# Reading an antibody interface with a GIY-YIG protein, change by change

Our target is a GIY-YIG domain-containing protein from Flavobacteriaceae: MNFTTYIIYSKTLNRYYVGSTENIDTRLLRHNNGNGSTYTKKANDWVLKWQRDFKTRLEAVSFELLIKRKKSRKYIEYLISTGIQE

Our starting binder is an antibody Fv: VH: EVQLVQSGAEVKKPGASVKVSCKASGYISTDSDAHWVRQAPGQGLEWIGGIYSLVDEIKYRQKFQGRVTMTADTSTSTVYMELSSLRSEDTAVYYCARGLGDDSNPIRLLIKFVWGQGTLVTVSS VL: DVQVTQSPSSLSASVGDRVTITCRSSQSTRNGFGKYYLSWYLHKPGKAPQLLIYEVSNRASGVPDRFSGSGSGTDFTLTISSLQPEDFATYYCMQIYLMTYTFGQGTKVEIK

Co-folded model of the target and the binder:
Amino acid sequence: MNFTTYIIYSKTLNRYYVGSTENIDTRLLRHNNGNGSTYTKKANDWVLKWQRDFKTRLEAVSFELLIKRKKSRKYIEYLISTGIQE
Amino acid sequence: EVQLVQSGAEVKKPGASVKVSCKASGYISTDSDAHWVRQAPGQGLEWIGGIYSLVDEIKYRQKFQGRVTMTADTSTSTVYMELSSLRSEDTAVYYCARGLGDDSNPIRLLIKFVWGQGTLVTVSS
Amino acid sequence: DVQVTQSPSSLSASVGDRVTITCRSSQSTRNGFGKYYLSWYLHKPGKAPQLLIYEVSNRASGVPDRFSGSGSGTDFTLTISSLQPEDFATYYCMQIYLMTYTFGQGTKVEIK
């Protein structure tokens, strides 16, 4: 069982969103259908840019919070540049 | 201008460990990356691993996982690589390569380096 | 880990020759921006590796325009349009993917 930290991007908003989930495909659909977070409801063009899988929910949530606390677009874009699991 | 000075040559026996240092003269951003690359006699360049300071991560090439440890001391602008359980095939010149961390372009942060002079590590019985 | 294979391993050439070196990745290595972080380095004994090309086709600062790069997917090419005396060296492609740097085995370009 894998828990995923992810970064999605909306071209419409020109913004990144960071989250974690057990099922990235299902979660991305919810973001784009208006069933995501308050923040992600503002757009429907969210695209997956980066992900990392972890064995535990605690690890995935901890990494999500780490990224969010950086409050840094440079940090996010650096992660995206290092690759994406396909 | 930043220069990287590595510790001197080492001669080791199989099974031993070696720790190579790489000190920067001049300013390097705390967000800069550091990498170790080696070249065995008659062979090409081989990346061993790197410290990704901006994202606070360390990554090693799989074949070295479990034998290599990389550390940084920001107070002295020095990075270290320790390789354990040495074998004769570990004989190589070991280079450090460090980014300056002063670019907004992600690819340049990942590939723009200053290189150290190299440290010859010889493993022989 | 991604594997990267260069071809040829060595070649002999004369000043003025067109030289082509290929680099093949074991898998596609596109990042989240849809880019391949495939680079080319020049390395001479006793000197630091010199970056020539980054992100497939961009020349690094100060690199002459006789050096060009191309490719996509798993196949990439470095071309030297007219070889100069200072170009006799070993060339490496290098792929960055998932925080891992992978060099090809190198191509030694020697005087004929």

The site centres on the target's last helix, K74 to T82, and the loop residues G83 and I84 just beyond it. Target K49 and R52 contribute from a strand. The heavy chain gathers around target Y78, and the light chain around target S81 and the end of the helix. Numbering is sequential along each chain.

Every structure and outcome we discuss is computed, with no binding experiment behind it. At each step we compare a variant with the incumbent, the best design so far.

## Step 1: light-chain N31S

We begin with light-chain N31S, and the modelled interaction gets much weaker. The asparagine rests against target S81 and hydrogen-bonds to its backbone. Serine is also polar, but may be too short to do the same job. That is an inference, since the variant has no reliable predicted placement.

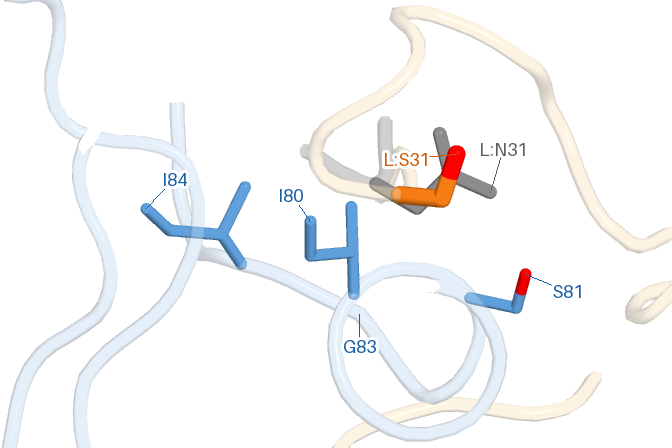
Light-chain N31S, with the old side chain in gray, the new one in orange, and target I80, S81, G83 and I84 in blue. Throughout, dashed lines are the polar contacts of just the one model drawn; some don't hold up in repeat predictions, and the text doesn't count them.

## Step 2: light-chain Y97D/L98D

The pair light-chain Y97D/L98D ranks far lower. In the incumbent, both residues lie against target G83; the tyrosine hydrogen-bonds to the backbone of target I84, and the leucine's backbone to that of target T82. The variant cannot be placed with confidence. Two neighbouring carboxylates probably suit this uncharged stretch poorly, though we cannot divide the blame.

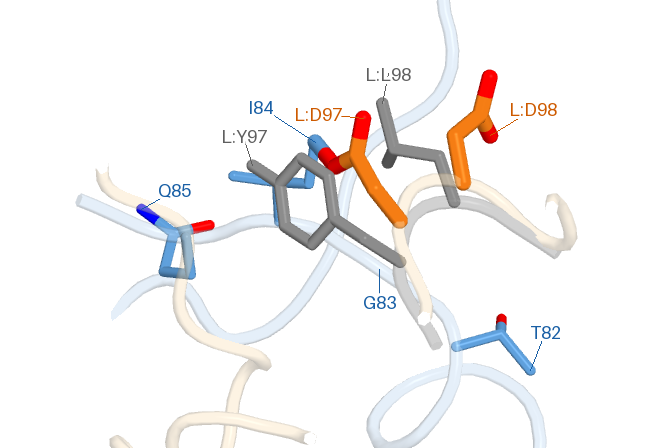
Light-chain Y97D/L98D beside target T82, G83, I84 and Q85.

## Step 3: light-chain Y97N

On its own, light-chain Y97N ranks lower. Its geometry is uncertain, so we reason from the tyrosine. Asparagine can still form hydrogen bonds, but presumably lacks the ring surface and length needed to cover target G83 while reaching the backbone of I84.

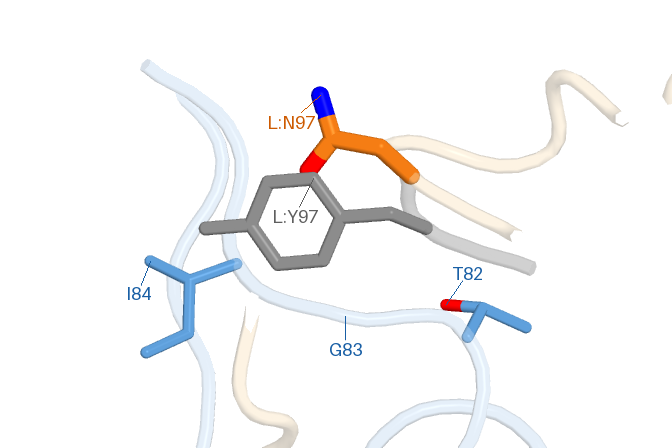
Light-chain Y97N with target T82, G83 and I84.

## Step 4: heavy-chain Y52F

With heavy-chain Y52F, the modelled interaction gets stronger, and we have a new incumbent. Either ring only grazes target Y78, so the contacts do not explain the gain. Chemically, we keep the aromatic ring and shed just a hydroxyl.

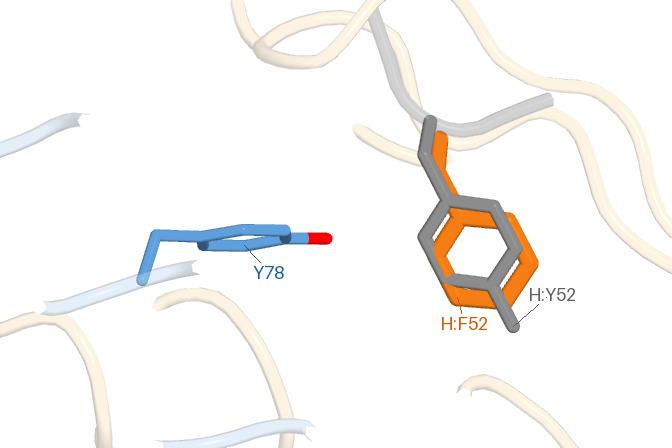
Heavy-chain Y52F near target Y78.

## Step 5: heavy-chain F52G / light-chain G32S

Combine heavy-chain F52G / light-chain G32S, and the design ranks far lower, with no dependable binding geometry. The first change removes the ring near target Y78. The second adds a side chain to a glycine whose backbone hydrogen-bonds to target K49 and I80. Either could be responsible.

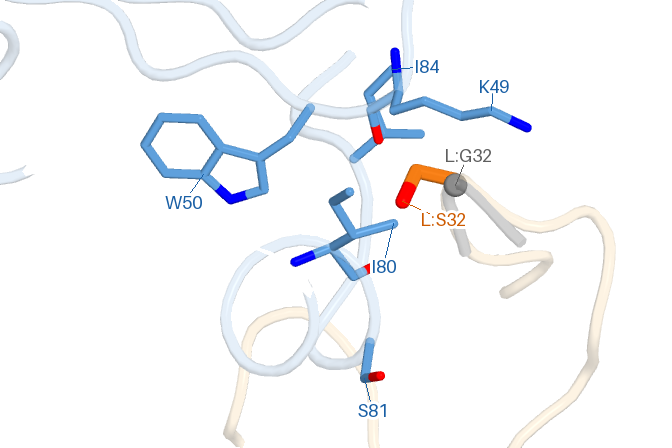
Light-chain G32S, laid onto the earlier design's pose, with target K49, W50, I80, S81 and I84.

## Step 6: heavy-chain D33L

Heavy-chain D33L weakens the modelled interaction. The aspartate hydrogen-bonds to target Y78, while leucine simply leans against it. A tyrosine offers both a ring and a hydroxyl, and this position seems better used as a polar partner than as more hydrophobic surface.

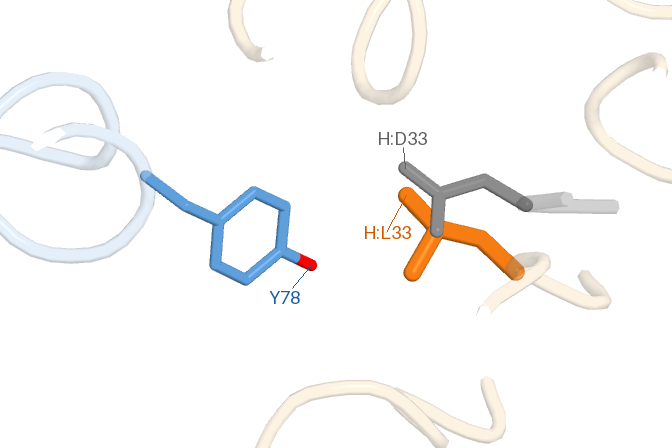
Heavy-chain D33L next to target Y78.

## Step 7: light-chain G32K

Next comes light-chain G32K, which ranks far lower. No trustworthy complex emerges. Having no side chain, glycine can bring its backbone close to target K49 and I80. Lysine plausibly crowds that approach, and would also put a positive charge near the target's own lysine.

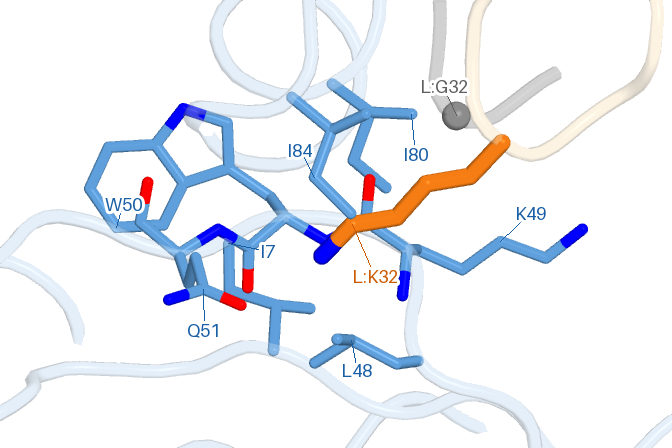
Light-chain G32K, laid onto the earlier design's pose, among target residues including K49, W50, I80 and I84.

## Step 8: heavy-chain D33F/P106M

The modelled interaction gets much weaker with heavy-chain D33F/P106M. We give up the aspartate that hydrogen-bonds to target Y78, along with a proline that sits against the target helix. Added bulk or a less constrained loop might matter, but the variant's placement is unresolved and the two effects cannot be separated.

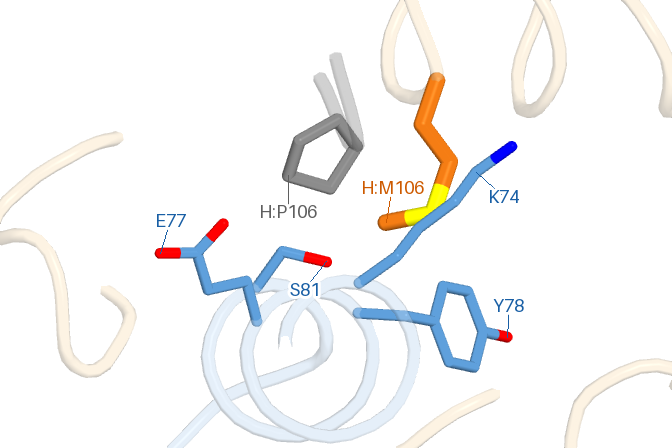
Heavy-chain P106M with target K74, E77, Y78 and S81.

## Step 9: light-chain R30F

Light-chain R30F ranks far below the incumbent. The arginine only brushes target I84, and the variant gives no reliable structure to inspect, so contacts leave this unexplained. A residue with little direct contact is not necessarily free to change.

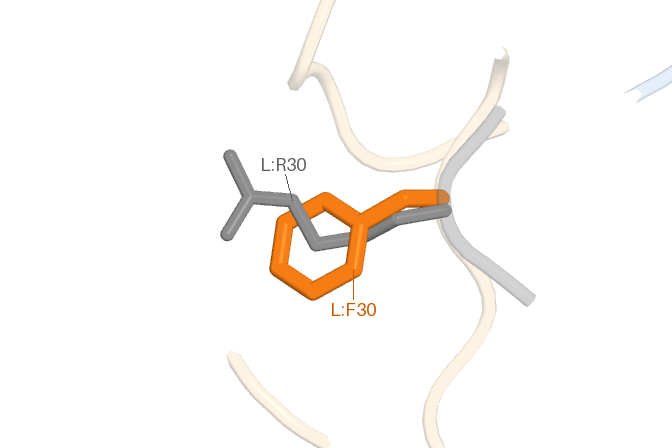
Light-chain R30F, with no target residue close enough to be drawn.

## Step 10: heavy-chain G101D

Heavy-chain G101D ranks higher and is carried forward. The glycine hardly reaches target K74, whereas the aspartate forms a salt bridge with it. Heavy-chain L110 also gains contact with target T82. The new charge pair is the likeliest reason for the improvement.

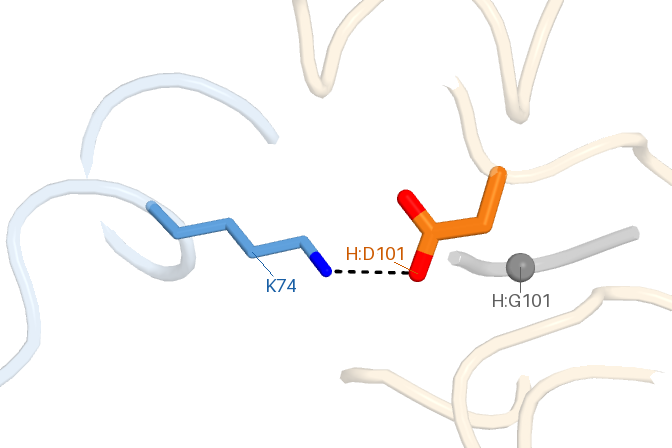
Heavy-chain G101D with target K74.

## Step 11: heavy-chain E57Q

With heavy-chain E57Q, the modelled interaction becomes much weaker. The glutamate forms a salt bridge with target R52. Glutamine has nearly the same shape but no charge, and the variant no longer settles convincingly on the target. That suggests the charge itself matters.

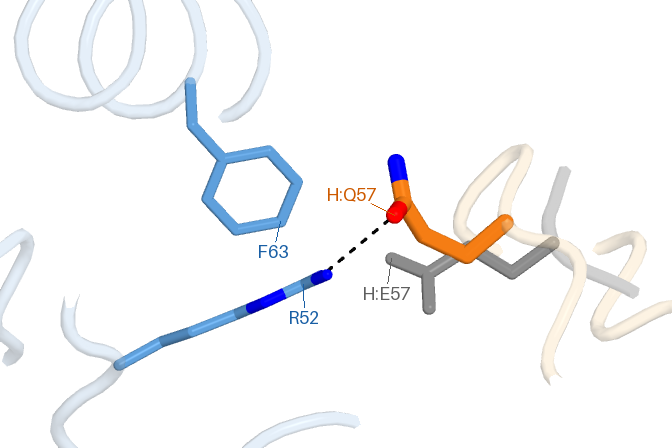
Heavy-chain E57Q with target R52 and F63.

## Step 12: heavy-chain I107N / light-chain Y37I

Together, heavy-chain I107N / light-chain Y37I rank higher, and both enter the incumbent. Beforehand, each side chain presses against target S81. Afterwards, the heavy-chain asparagine hydrogen-bonds to that serine, while the light-chain isoleucine scarcely meets it. A polar partner could help, as could less bulk nearby; this step cannot tell us which.

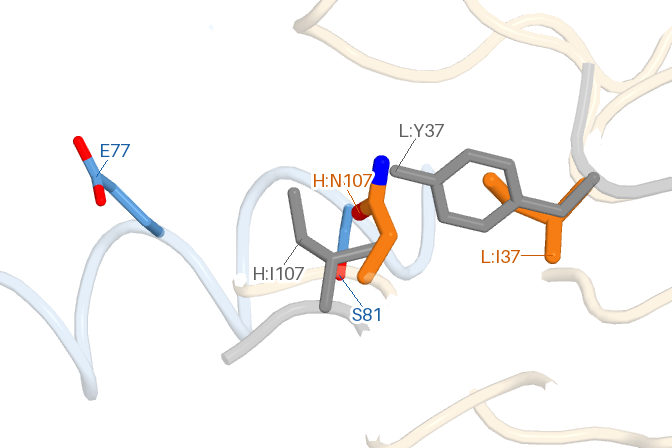
Heavy-chain I107N / light-chain Y37I around target E77 and S81.

## Step 13: heavy-chain N107S

Heavy-chain N107S leaves the ranking about level, so the incumbent keeps its asparagine. The hydrogen bond to target S81 gives way to a marginal contact, while heavy-chain P106 picks up contact with target Y78. Either that bond contributes little, or the new packing offsets its loss.

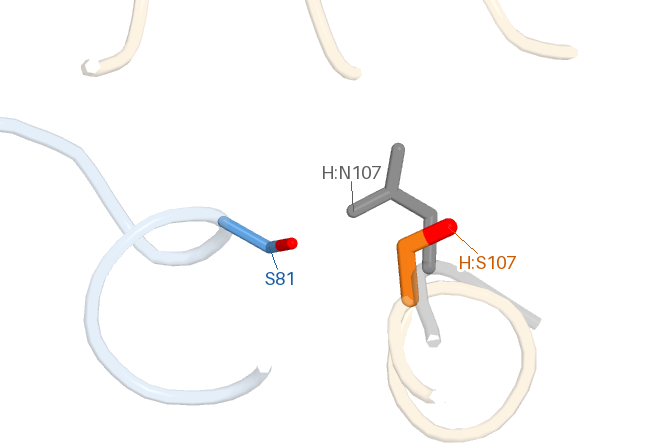
Heavy-chain N107S near target S81.

## Step 14: light-chain I37L

Light-chain I37L strengthens the modelled interaction, and we keep it. Both isomers make only glancing contact with target S81, so the contacts offer no clear reason. Notice that heavy-chain N107 loses its hydrogen bond to that serine, another hint that the bond is dispensable.

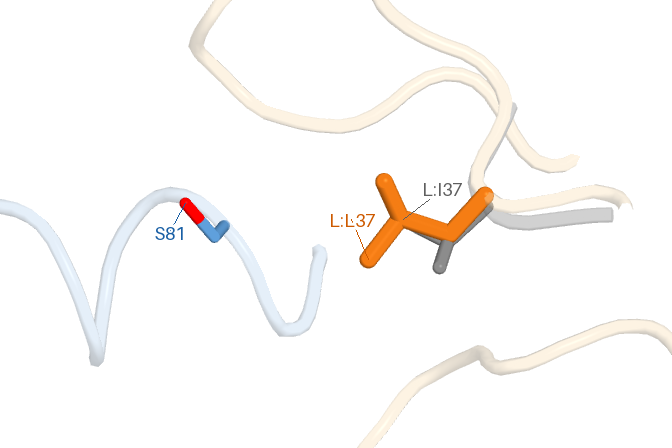
Light-chain I37L near target S81.

## Step 15: light-chain L98G

The design ranks lower with light-chain L98G. Leucine lies against target G83 and shares a backbone hydrogen bond with target T82; glycine merely skims T82 and I84. Contacts shift elsewhere too: light-chain R30 gains a backbone bond with target Q85, while light-chain G32 loses its bond to target K49 and some heavy-chain packing goes. Glycine has the same backbone groups, so the leucine side chain may help hold them in position.

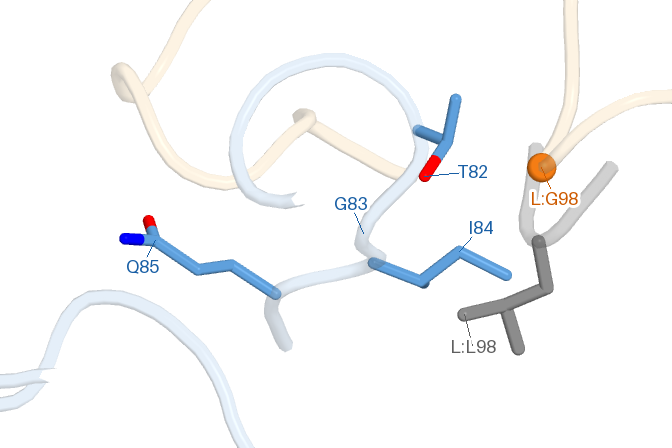
Light-chain L98G with target T82, G83, I84 and Q85.

## Step 16: light-chain L37K

With light-chain L37K, the modelled interaction gets weaker. Lysine actually makes fuller contact with target S81 than leucine does. It may pay for bringing a charge into the interface without a salt bridge to compensate for lost water.

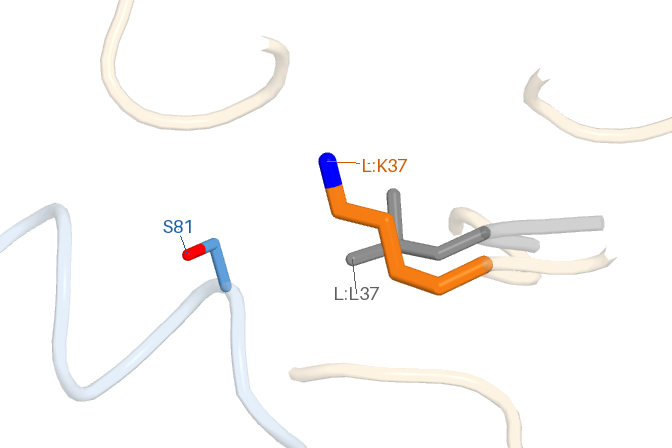
Light-chain L37K beside target S81.

## Step 17: light-chain G32S/L98G

Light-chain G32S/L98G ranks far lower. The serine keeps the backbone bond with target I80 and adds bonds to the backbone of target G83 and I84, but loses the one to target K49. Light-chain G98 again makes little contact, and light-chain Y97 loses its hold on target G83 and I84. The drop exceeds that of L98G alone, suggesting that serine adds a cost, perhaps by displacing the tyrosine from its partners.

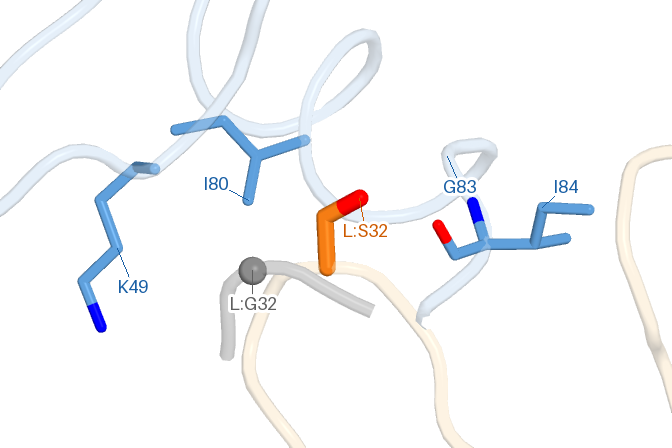
Light-chain G32S with target K49, I80, G83 and I84.

## Step 18: heavy-chain F52P

Heavy-chain F52P makes the modelled interaction much weaker. Proline sits more snugly against target Y78, and heavy-chain D31 gains contact with target K74. However, heavy-chain L54 and P106 lose contact with that lysine, and heavy-chain V55 with target L79. Proline restricts the backbone and probably reshapes the loop at its neighbours' expense.

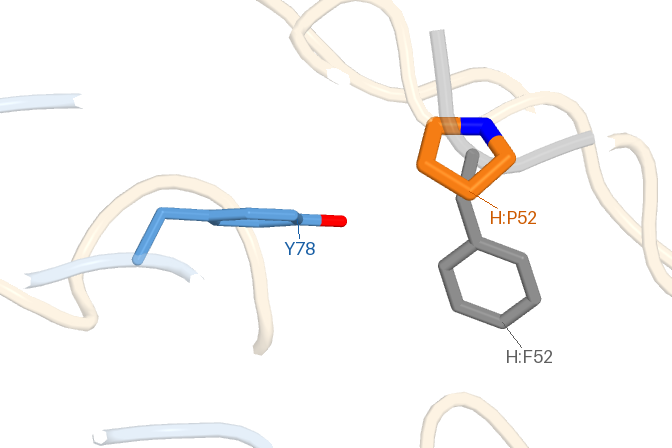
Heavy-chain F52P beside target Y78.

## The resulting design

The best design is the incumbent from step 14, which ranks far above the start and has a confidently predicted interface. It carries heavy-chain Y52F/G101D/I107N and light-chain Y37L.

Here is its sequence: VH: EVQLVQSGAEVKKPGASVKVSCKASGYISTDSDAHWVRQAPGQGLEWIGGIFSLVDEIKYRQKFQGRVTMTADTSTSTVYMELSSLRSEDTAVYYCARGLDDDSNPNRLLIKFVWGQGTLVTVSS VL: DVQVTQSPSSLSASVGDRVTITCRSSQSTRNGFGKYLLSWYLHKPGKAPQLLIYEVSNRASGVPDRFSGSGSGTDFTLTISSLQPEDFATYYCMQIYLMTYTFGQGTKVEIK

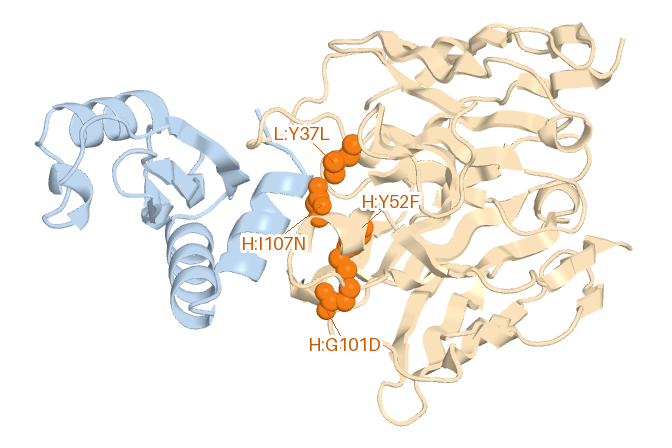
The whole final complex, with the target in pale blue, the binder in pale orange, and side chains that differ from the start as orange spheres.

## What this target wants from a binder

The predictions favor acidic side chains facing two of the target's basic residues. Heavy-chain E57 pairs with target R52, and heavy-chain D31, D101 and D103 all form salt bridges with target K74 in the final model.

Around target Y78, they favor a hydrogen-bonding aspartate at heavy-chain 33, with hydrophobic packing from heavy-chain L54, V55, L109 and L110, although those four are never varied here. Phenylalanine is the best residue tried at heavy-chain 52, while heavy-chain 107 accepts asparagine or serine.

At the end of the helix, they favor a light chain that engages the target's backbone: asparagine at 31, glycine at 32, tyrosine at 97 and leucine at 98. Beside target S81, light-chain 37 does best with leucine.

The changes to avoid, by these predictions, are a side chain at light-chain 32, shorter residues at light-chain 31, 97 or 98, phenylalanine at light-chain 30 and lysine at light-chain 37. On the heavy chain, they are proline at 52 and loss of the acid at 33 or 57. Extra contact at one position is a poor guide unless we also check what its neighbours give up.